Biochemist: The target is a DUF3022 domain-containing protein from Paraburkholderia: MKQSIDMQQRLTEIEHALSRRFASPSTSVTHLADSAGRMTIQVSWVESAADMNILDARCALSVVLASRTMSRYASMSTADRVRVRERLCDVAREKARDARRTAPAAACNATLDVSEPMLDEAARA

The starting design is a 71-residue minibinder: STKDAFTRYASIQVSIGKKQGYTKDDIAQFAAKNLRAWVNNLIAEGFGEVAEKEKAFDEVIEDVKKELAAE

Here is the predicted structure of the unmutated complex.
């Protein structure tokens, strides 16, 4: 899978950064590339107090990158990618917190659509 | 129950995939991958019986595929 080794490494960088930022025993990170090449990376975890049933509520944050946005990220320097990942994690955490506050139901979810301008701004910060 | 919790989570994944415009096959794959990730996490944490979780996983994903095919 040619595209594939480099892109898998870039994807793994983002997945790892999200996993560390949402660290808990219940956290899972997955991805799916759809038929149009759109990459969706999902972080999910149990949002509960210490004594709640681990099955009570699972929250999900879906980070969506179009094919060209993912390619833009992959073309950046190592230093730029570090800054981008840090900023994406900050925004993702904020998005998840806002979703939890407005809809604390048994299943909460949020979506963060990542754009190329967002990457470029994050790289310069 | 385990199956009930897995069904709720899979339904959320289906809803997300539909909102993103995934095809039915992509929706089923998305739900299966995300539920598998949770099941593997529960097994690693030693929560409950492995056989129960695997059976519930299989039943829930089969139900998802059947429901999507019926739409």
């Amino acid at each position: 899978m040619k595209q594939s080794i480099d892109m898998q490494q870039r994807l793994t960088e983002i997945e790892h950064a999200l996993s560390r930022r949402f660290a808990s025993p219940s956290t899972s990170v997955t991805h799916l590339a759809d038929s149009a090449g759109r990459m969706t990376i999902q972080v999910s975890w149990v949002e509960s107090a210490a004594d709640m049933n681990i099955l009570d509520a699972r929250c999900a944050l879906s980070v969506v990158l179009a094919s060209r946005t993912m390619s833009r990220y992959a073309s950046m320097s190592t230093a730029d990618r570090v800054r981008v990942r840090e900023r994406l994690c900050d925004v993702a955490r904020e998005k998840a917190r806002d979703a939890r506050r407005t809809a604390p139901a048994a299943a909460c979810n949020a979506t963060l659509d990542v754009s190329e301008p967002m990457l470029d701004e994050a790289a310069r910060a | 129950s385990t199956k009930d919790a897995f069904t709720r989570y899979a339904s959320i994944q289906v809803s997300i995939g539909k909102k993103q415009g995934y095809t039915k096959d992509d929706i089923a794959q998305f739900a299966a991958k995300n539920l598998r990730a949770w099941v593997n996490n529960l097994i690693a944490e030693g929560f409950g019986e492995v056989a129960e979780k695997e059976k519930a996983f299989d039943e829930v994903i089969e139900d998802v595929k059947k429901e999507l095919a019926a739409e």

How does it sit?

Structural biologist: All the structures and outcomes here are computed predictions, untested by experiment. Two binder helices lie across the target's strands. The binder's Tyr9, Gln13 and Asn34 hydrogen-bond to target Gln42, while its Tyr22 and Phe30 rest against target Leu32. Binder Ala5, Trp38 and Phe47 meet a target helix carrying Ile54 and Leu55.

Biochemist: Might the Y22F mutant be expected to bind more poorly?

Structural biologist: No, it is predicted to bind far better, and it becomes the running best. In the loop between the binder's helices, Tyr22 hydrogen-bonds to target Thr40. Phenylalanine gives that up, keeps contact with target Leu32 and Asp34, and adds Arg38. The site may suit a plain ring because burying a hydroxyl costs more than its bond repays.

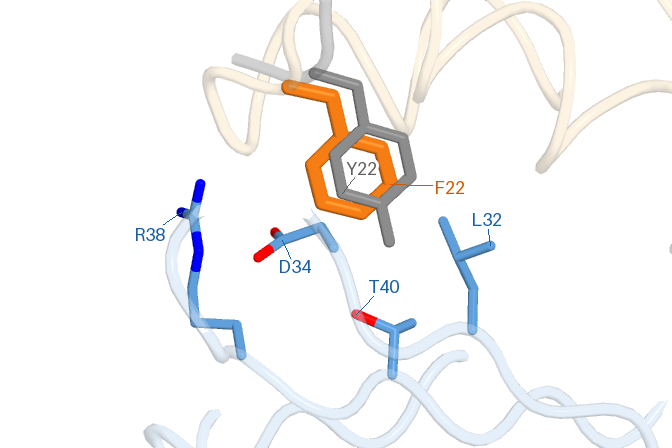
Y22F, with the old side chain gray, the new one orange, and target Leu32, Asp34, Arg38 and Thr40 blue. Dashes in these pictures mark polar contacts in a single prediction; the text follows the consensus of the predictions, so the two can differ.

Biochemist: Would A37N be predicted to bind more weakly than the running best, or more strongly?

Structural biologist: Far weaker binding is expected. Ala37, on the binder's second helix, just grazes target Ser28 and Thr30. With asparagine, no reliable binding arrangement emerges, so I can only suspect a lack of room.

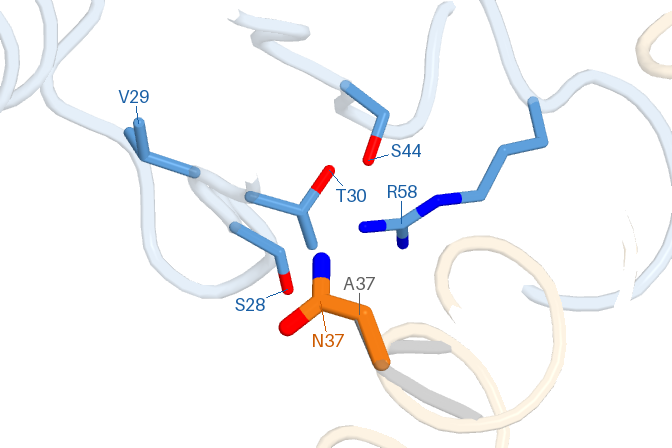
A37N laid onto the earlier design's pose, near target Ser28 and Thr30.

Biochemist: Suppose someone swaps in I16E. Is that an upgrade?

Structural biologist: No, a large predicted downgrade. Ile16, on the binder's first helix, lies against target Asn109, and the glutamate mutant cannot be placed with confidence. Partly burying a charge with no partner could be the cause.

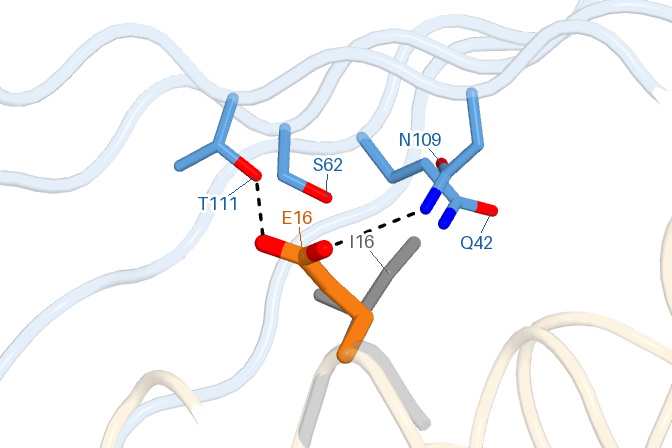
I16E beside target Gln42, Ser62, Asn109 and Thr111.

Biochemist: Might A37R be expected to bind more poorly?

Structural biologist: Yes, much poorer binding is predicted. Arginine replaces the small methyl facing target Ser28 and Thr30, and the complex again becomes uncertain. Since neutral and charged replacements both suffer, size looks like the problem.

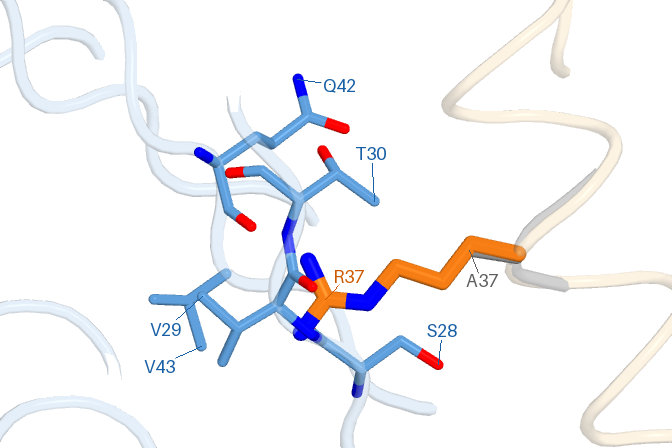
A37R laid onto the earlier design's pose, near target Ser28, Thr30 and Gln42.

Biochemist: Is the predicted binding of Q29K weaker or stronger?

Structural biologist: Probably neither; the predictions are roughly equal, so Gln29 stays. This second-helix residue leans on target Leu32, which lysine only brushes. That contact seems to contribute little.

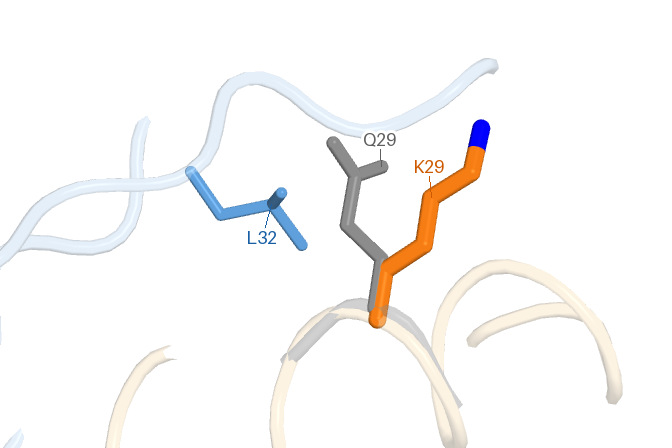
Q29K next to target Leu32.

Biochemist: Would Y9E be an upgrade?

Structural biologist: No, it is modelled as a steep downgrade. From the first helix, Tyr9 hydrogen-bonds to target Gln42 and lies against Arg58. Glutamate keeps touching that arginine and forms a salt bridge with it, but loses the hydrogen bond. Apparently a charge pair cannot replace the broad aromatic side chain.

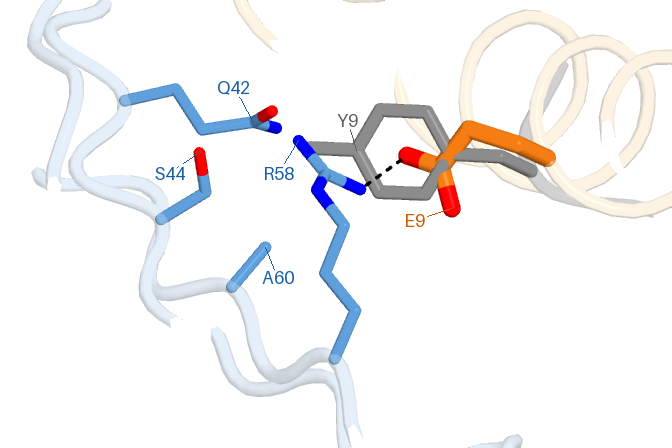
Y9E with target Gln42, Ser44 and Arg58.

Biochemist: Might Q20I be expected to bind more poorly?

Structural biologist: No, far better binding is predicted, and it joins Y22F in the running best. At the end of the first helix, Gln20 makes a backbone hydrogen bond to target Arg38. Isoleucine nestles against target Arg38 and Val64, while binder Gly21 takes over the backbone bond and Phe22 shifts from that arginine to target Thr40. The added nonpolar packing plausibly explains the gain, even though binder Tyr9 loses its bond to target Gln42.

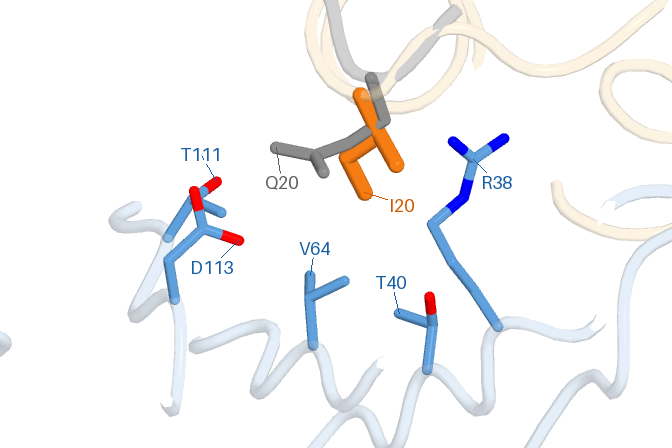
Q20I among target Arg38, Thr40 and Val64.

Biochemist: Is I12R predicted to be weaker than that running best, or stronger?

Structural biologist: Roughly equal, by prediction, so it isn't kept. Ile12, on the first helix, touches target Asn109. Arginine hydrogen-bonds to that residue and to the target backbone at Arg58, Ala106 and Cys108. Those bonds may only repay the cost of stripping water from a flexible side chain and holding it still.

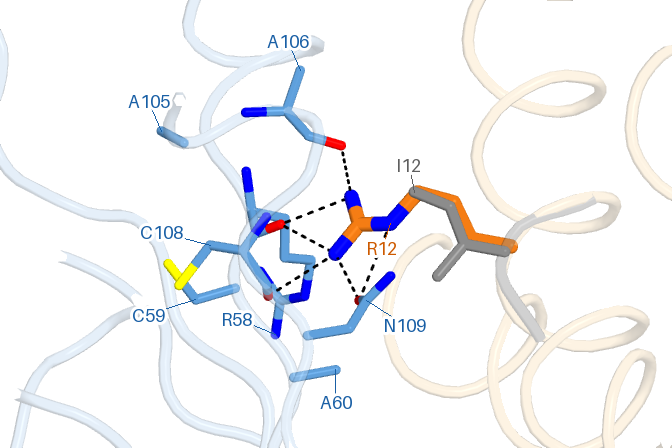
I12R with target Arg58, Ala106, Cys108 and Asn109.

Biochemist: Suppose K33I goes in. Does that improve predicted binding?

Structural biologist: No, the prediction is more of a wash, and Lys33 stays. From the second helix, lysine hydrogen-bonds to the backbone of target His31 and contacts Leu32. Isoleucine sits against target Thr30 instead, perhaps an even trade.

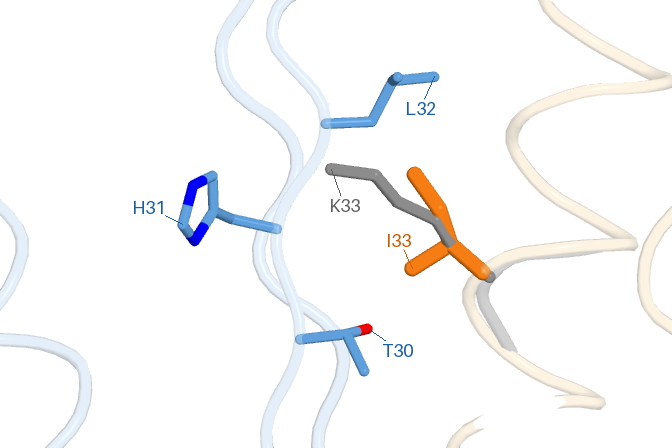
K33I alongside target Thr30, His31 and Leu32.

Biochemist: Might N34W be expected to bind more poorly?

Structural biologist: Yes, far poorer binding is predicted. Asn34, on the second helix, hydrogen-bonds to target Thr30 and Gln42, whereas the tryptophan mutant finds no convincing fit. A bulky ring probably crowds this polar spot and cannot reproduce those bonds.

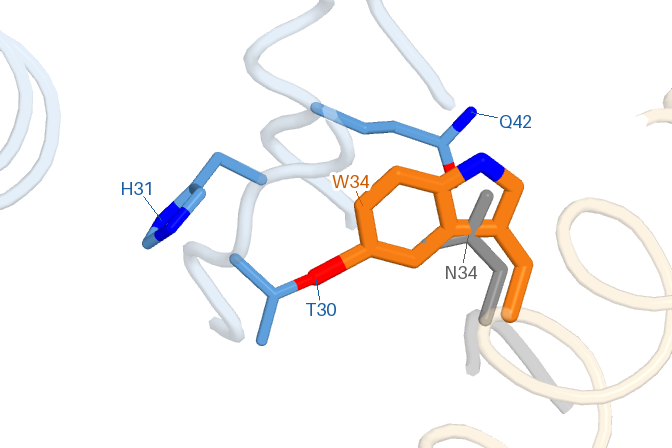
N34W facing target Thr30, His31 and Gln42.

Biochemist: Is A5S predicted to weaken binding or strengthen it?

Structural biologist: Probably neither; it is computed to be about equal, and Ala5 remains. Both side chains touch target Leu55 from the first helix. Serine adds a hydrogen bond to target Asp56, which water may satisfy just as well.

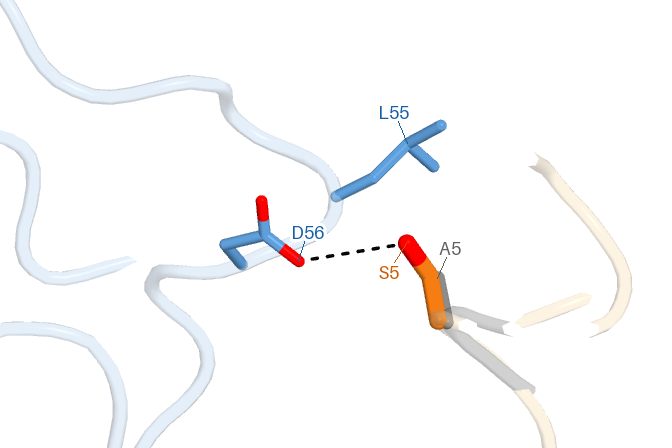
A5S near target Leu55 and Asp56.

Biochemist: Would swapping in F22P be an upgrade?

Structural biologist: No, a predicted downgrade. Binder Phe22 covers target Leu32, Asp34 and Thr40, but proline reaches only Asp34. The backbone bond to target Arg38 also moves from binder Gly21 to Ile20, suggesting a disturbed loop as well as lost packing.

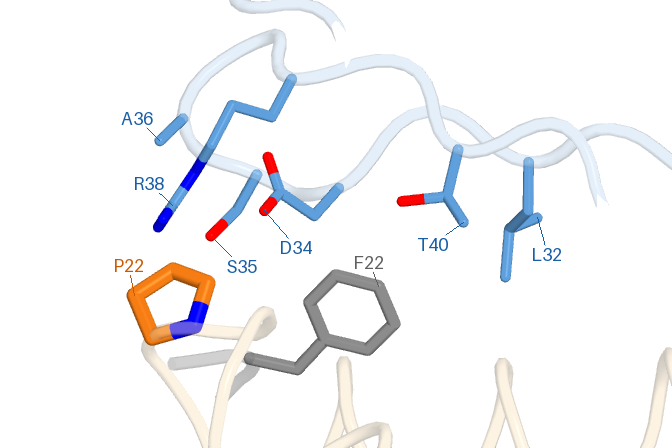
F22P with target Leu32, Asp34, Arg38 and Thr40.

Biochemist: Might Q13Y be expected to bind more poorly?

Structural biologist: Yes, poorer binding is predicted. On the first helix, Gln13 hydrogen-bonds to target Gln42. Tyrosine presses against that glutamine and bonds to target Ser44 instead, and other contacts along the helix rearrange. The new bond seems an incomplete substitute.

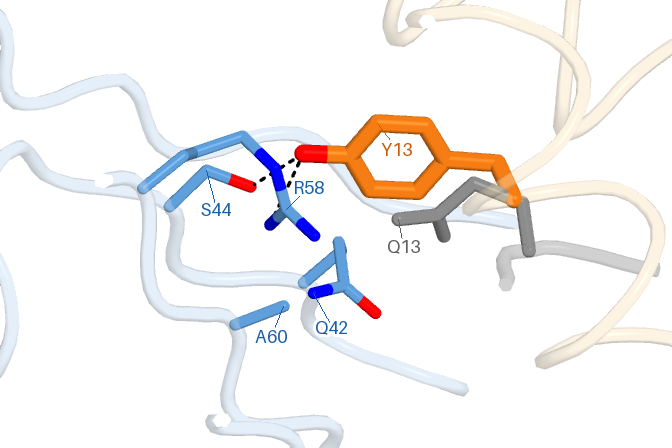
Q13Y beside target Gln42 and Ser44.

Biochemist: Would N41S make the modelled binding weaker or stronger?

Structural biologist: Neither, going by the prediction, so Asn41 stays. This second-helix residue bonds to the backbone of target Pro25 and contacts Ser26. Serine merely skims target Ser26, Ser28 and Arg58, so the original contacts look dispensable.

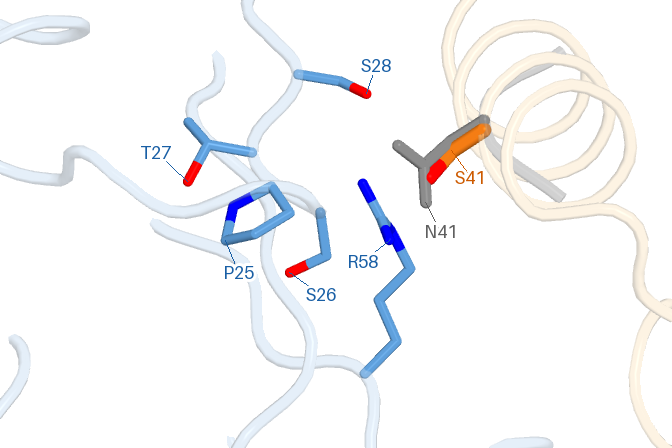
N41S near target Pro25, Ser26, Ser28 and Arg58.

Biochemist: Suppose someone tries I16S. An upgrade?

Structural biologist: No, it is modelled as a wash and isn't carried forward. Serine gives up most of isoleucine's contact with target Asn109, while binder Tyr9 regains its bond to target Gln42. That suggests the trouble with I16E comes from glutamate itself, probably its charge, rather than lost packing.

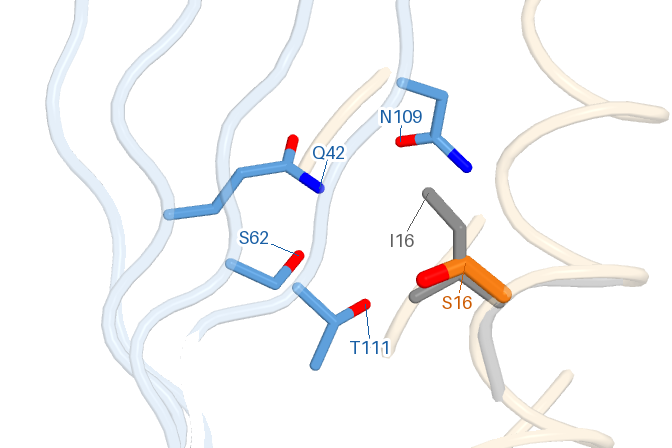
I16S with target Gln42, Ser62 and Asn109.

Biochemist: Might Q13S be expected to bind more poorly?

Structural biologist: Yes, the predicted drop is large. Serine hardly reaches target Gln42, so the hydrogen bond from binder position 13 disappears. Binder Tyr9 gains a bond to target Ser44, apparently without making up for it.

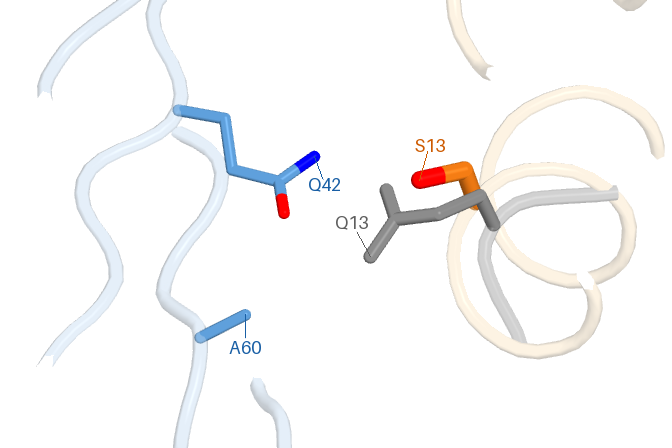
Q13S opposite target Gln42 and Ala60.

Biochemist: Is Q13N predicted to be weaker or stronger?

Structural biologist: Probably neither; similar binding is expected, and Gln13 is retained. Though shorter, asparagine still hydrogen-bonds to target Gln42, and binder Tyr9 gains bonds to target Gln42 and Ser44. Set beside tyrosine and serine, this points to the amide's bond as what matters.

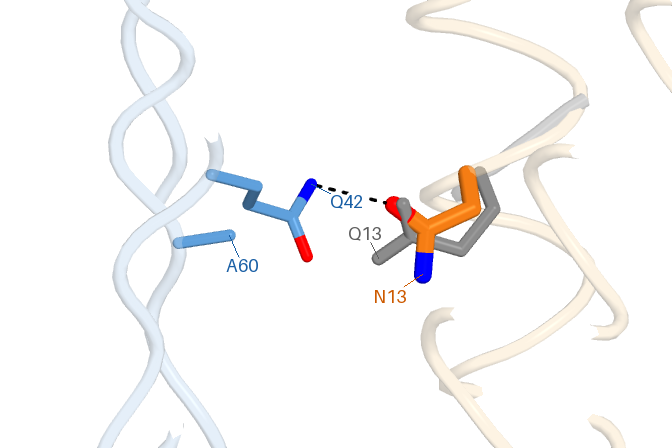
Q13N with target Gln42 and Ala60.

Biochemist: Is N41F an upgrade for predicted binding?

Structural biologist: No, it is modelled as a wash, leaving the running best unchanged. Phenylalanine loses the bond to target Pro25, keeps contact with Ser26 and reaches Val46. Binder Trp38 also picks up target Val46 and Ile54. Binder position 41 seems tolerant of both small and large side chains.

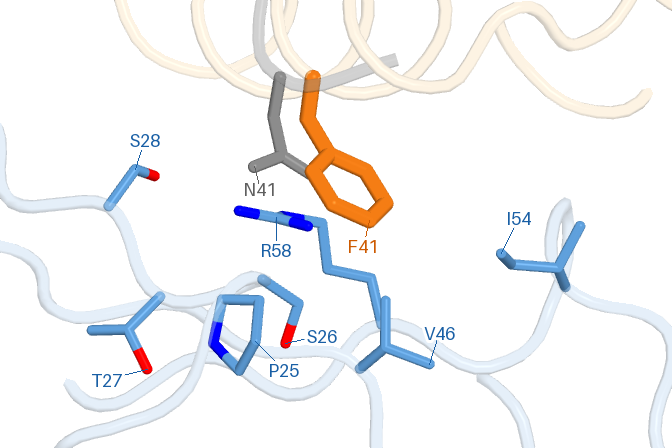
N41F near target Pro25, Ser26, Val46 and Ile54.

Biochemist: Which design is best overall?

Structural biologist: Y22F/Q20I, predicted to bind far better than the start, with a confidently modelled interface: STKDAFTRYASIQVSIGKKIGFTKDDIAQFAAKNLRAWVNNLIAEGFGEVAEKEKAFDEVIEDVKKELAAE

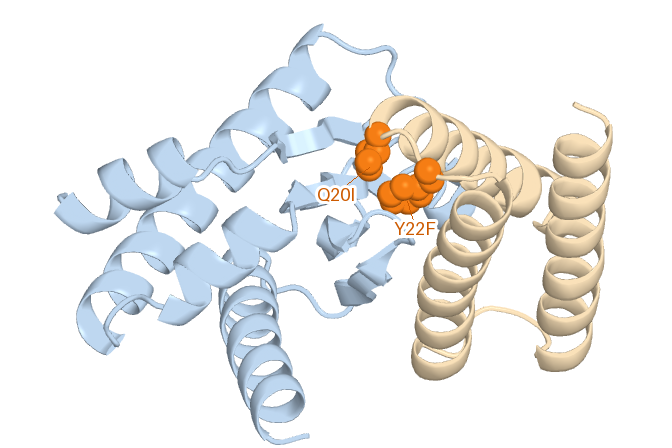
The final complex, with the target pale blue, the binder pale orange and the Y22F/Q20I side chains as orange spheres.

Biochemist: So what does this target want from a binder?

Structural biologist: The predictions favor nonpolar packing around the binder's turn: isoleucine at 20 against target Arg38 and Val64, and phenylalanine at 22 over target Leu32, Asp34 and Thr40. Around target Gln42 they favor hydrogen-bonding amides, with glutamine or asparagine at binder position 13 and asparagine at 34. They also favor keeping binder Tyr9 against target Arg58, and a small alanine at binder position 37. The binder's Phe30, Trp38 and Phe47 supply further packing, though no mutant tests them.

The predictions disfavor glutamate at binder positions 9 and 16, larger residues at 34 and 37, proline at 22, and serine or tyrosine at 13. Positions 5, 12, 29, 33 and 41 tolerate the replacements tried, and the extra hydrogen bonds at 5 and 12 bring no predicted gain in binding.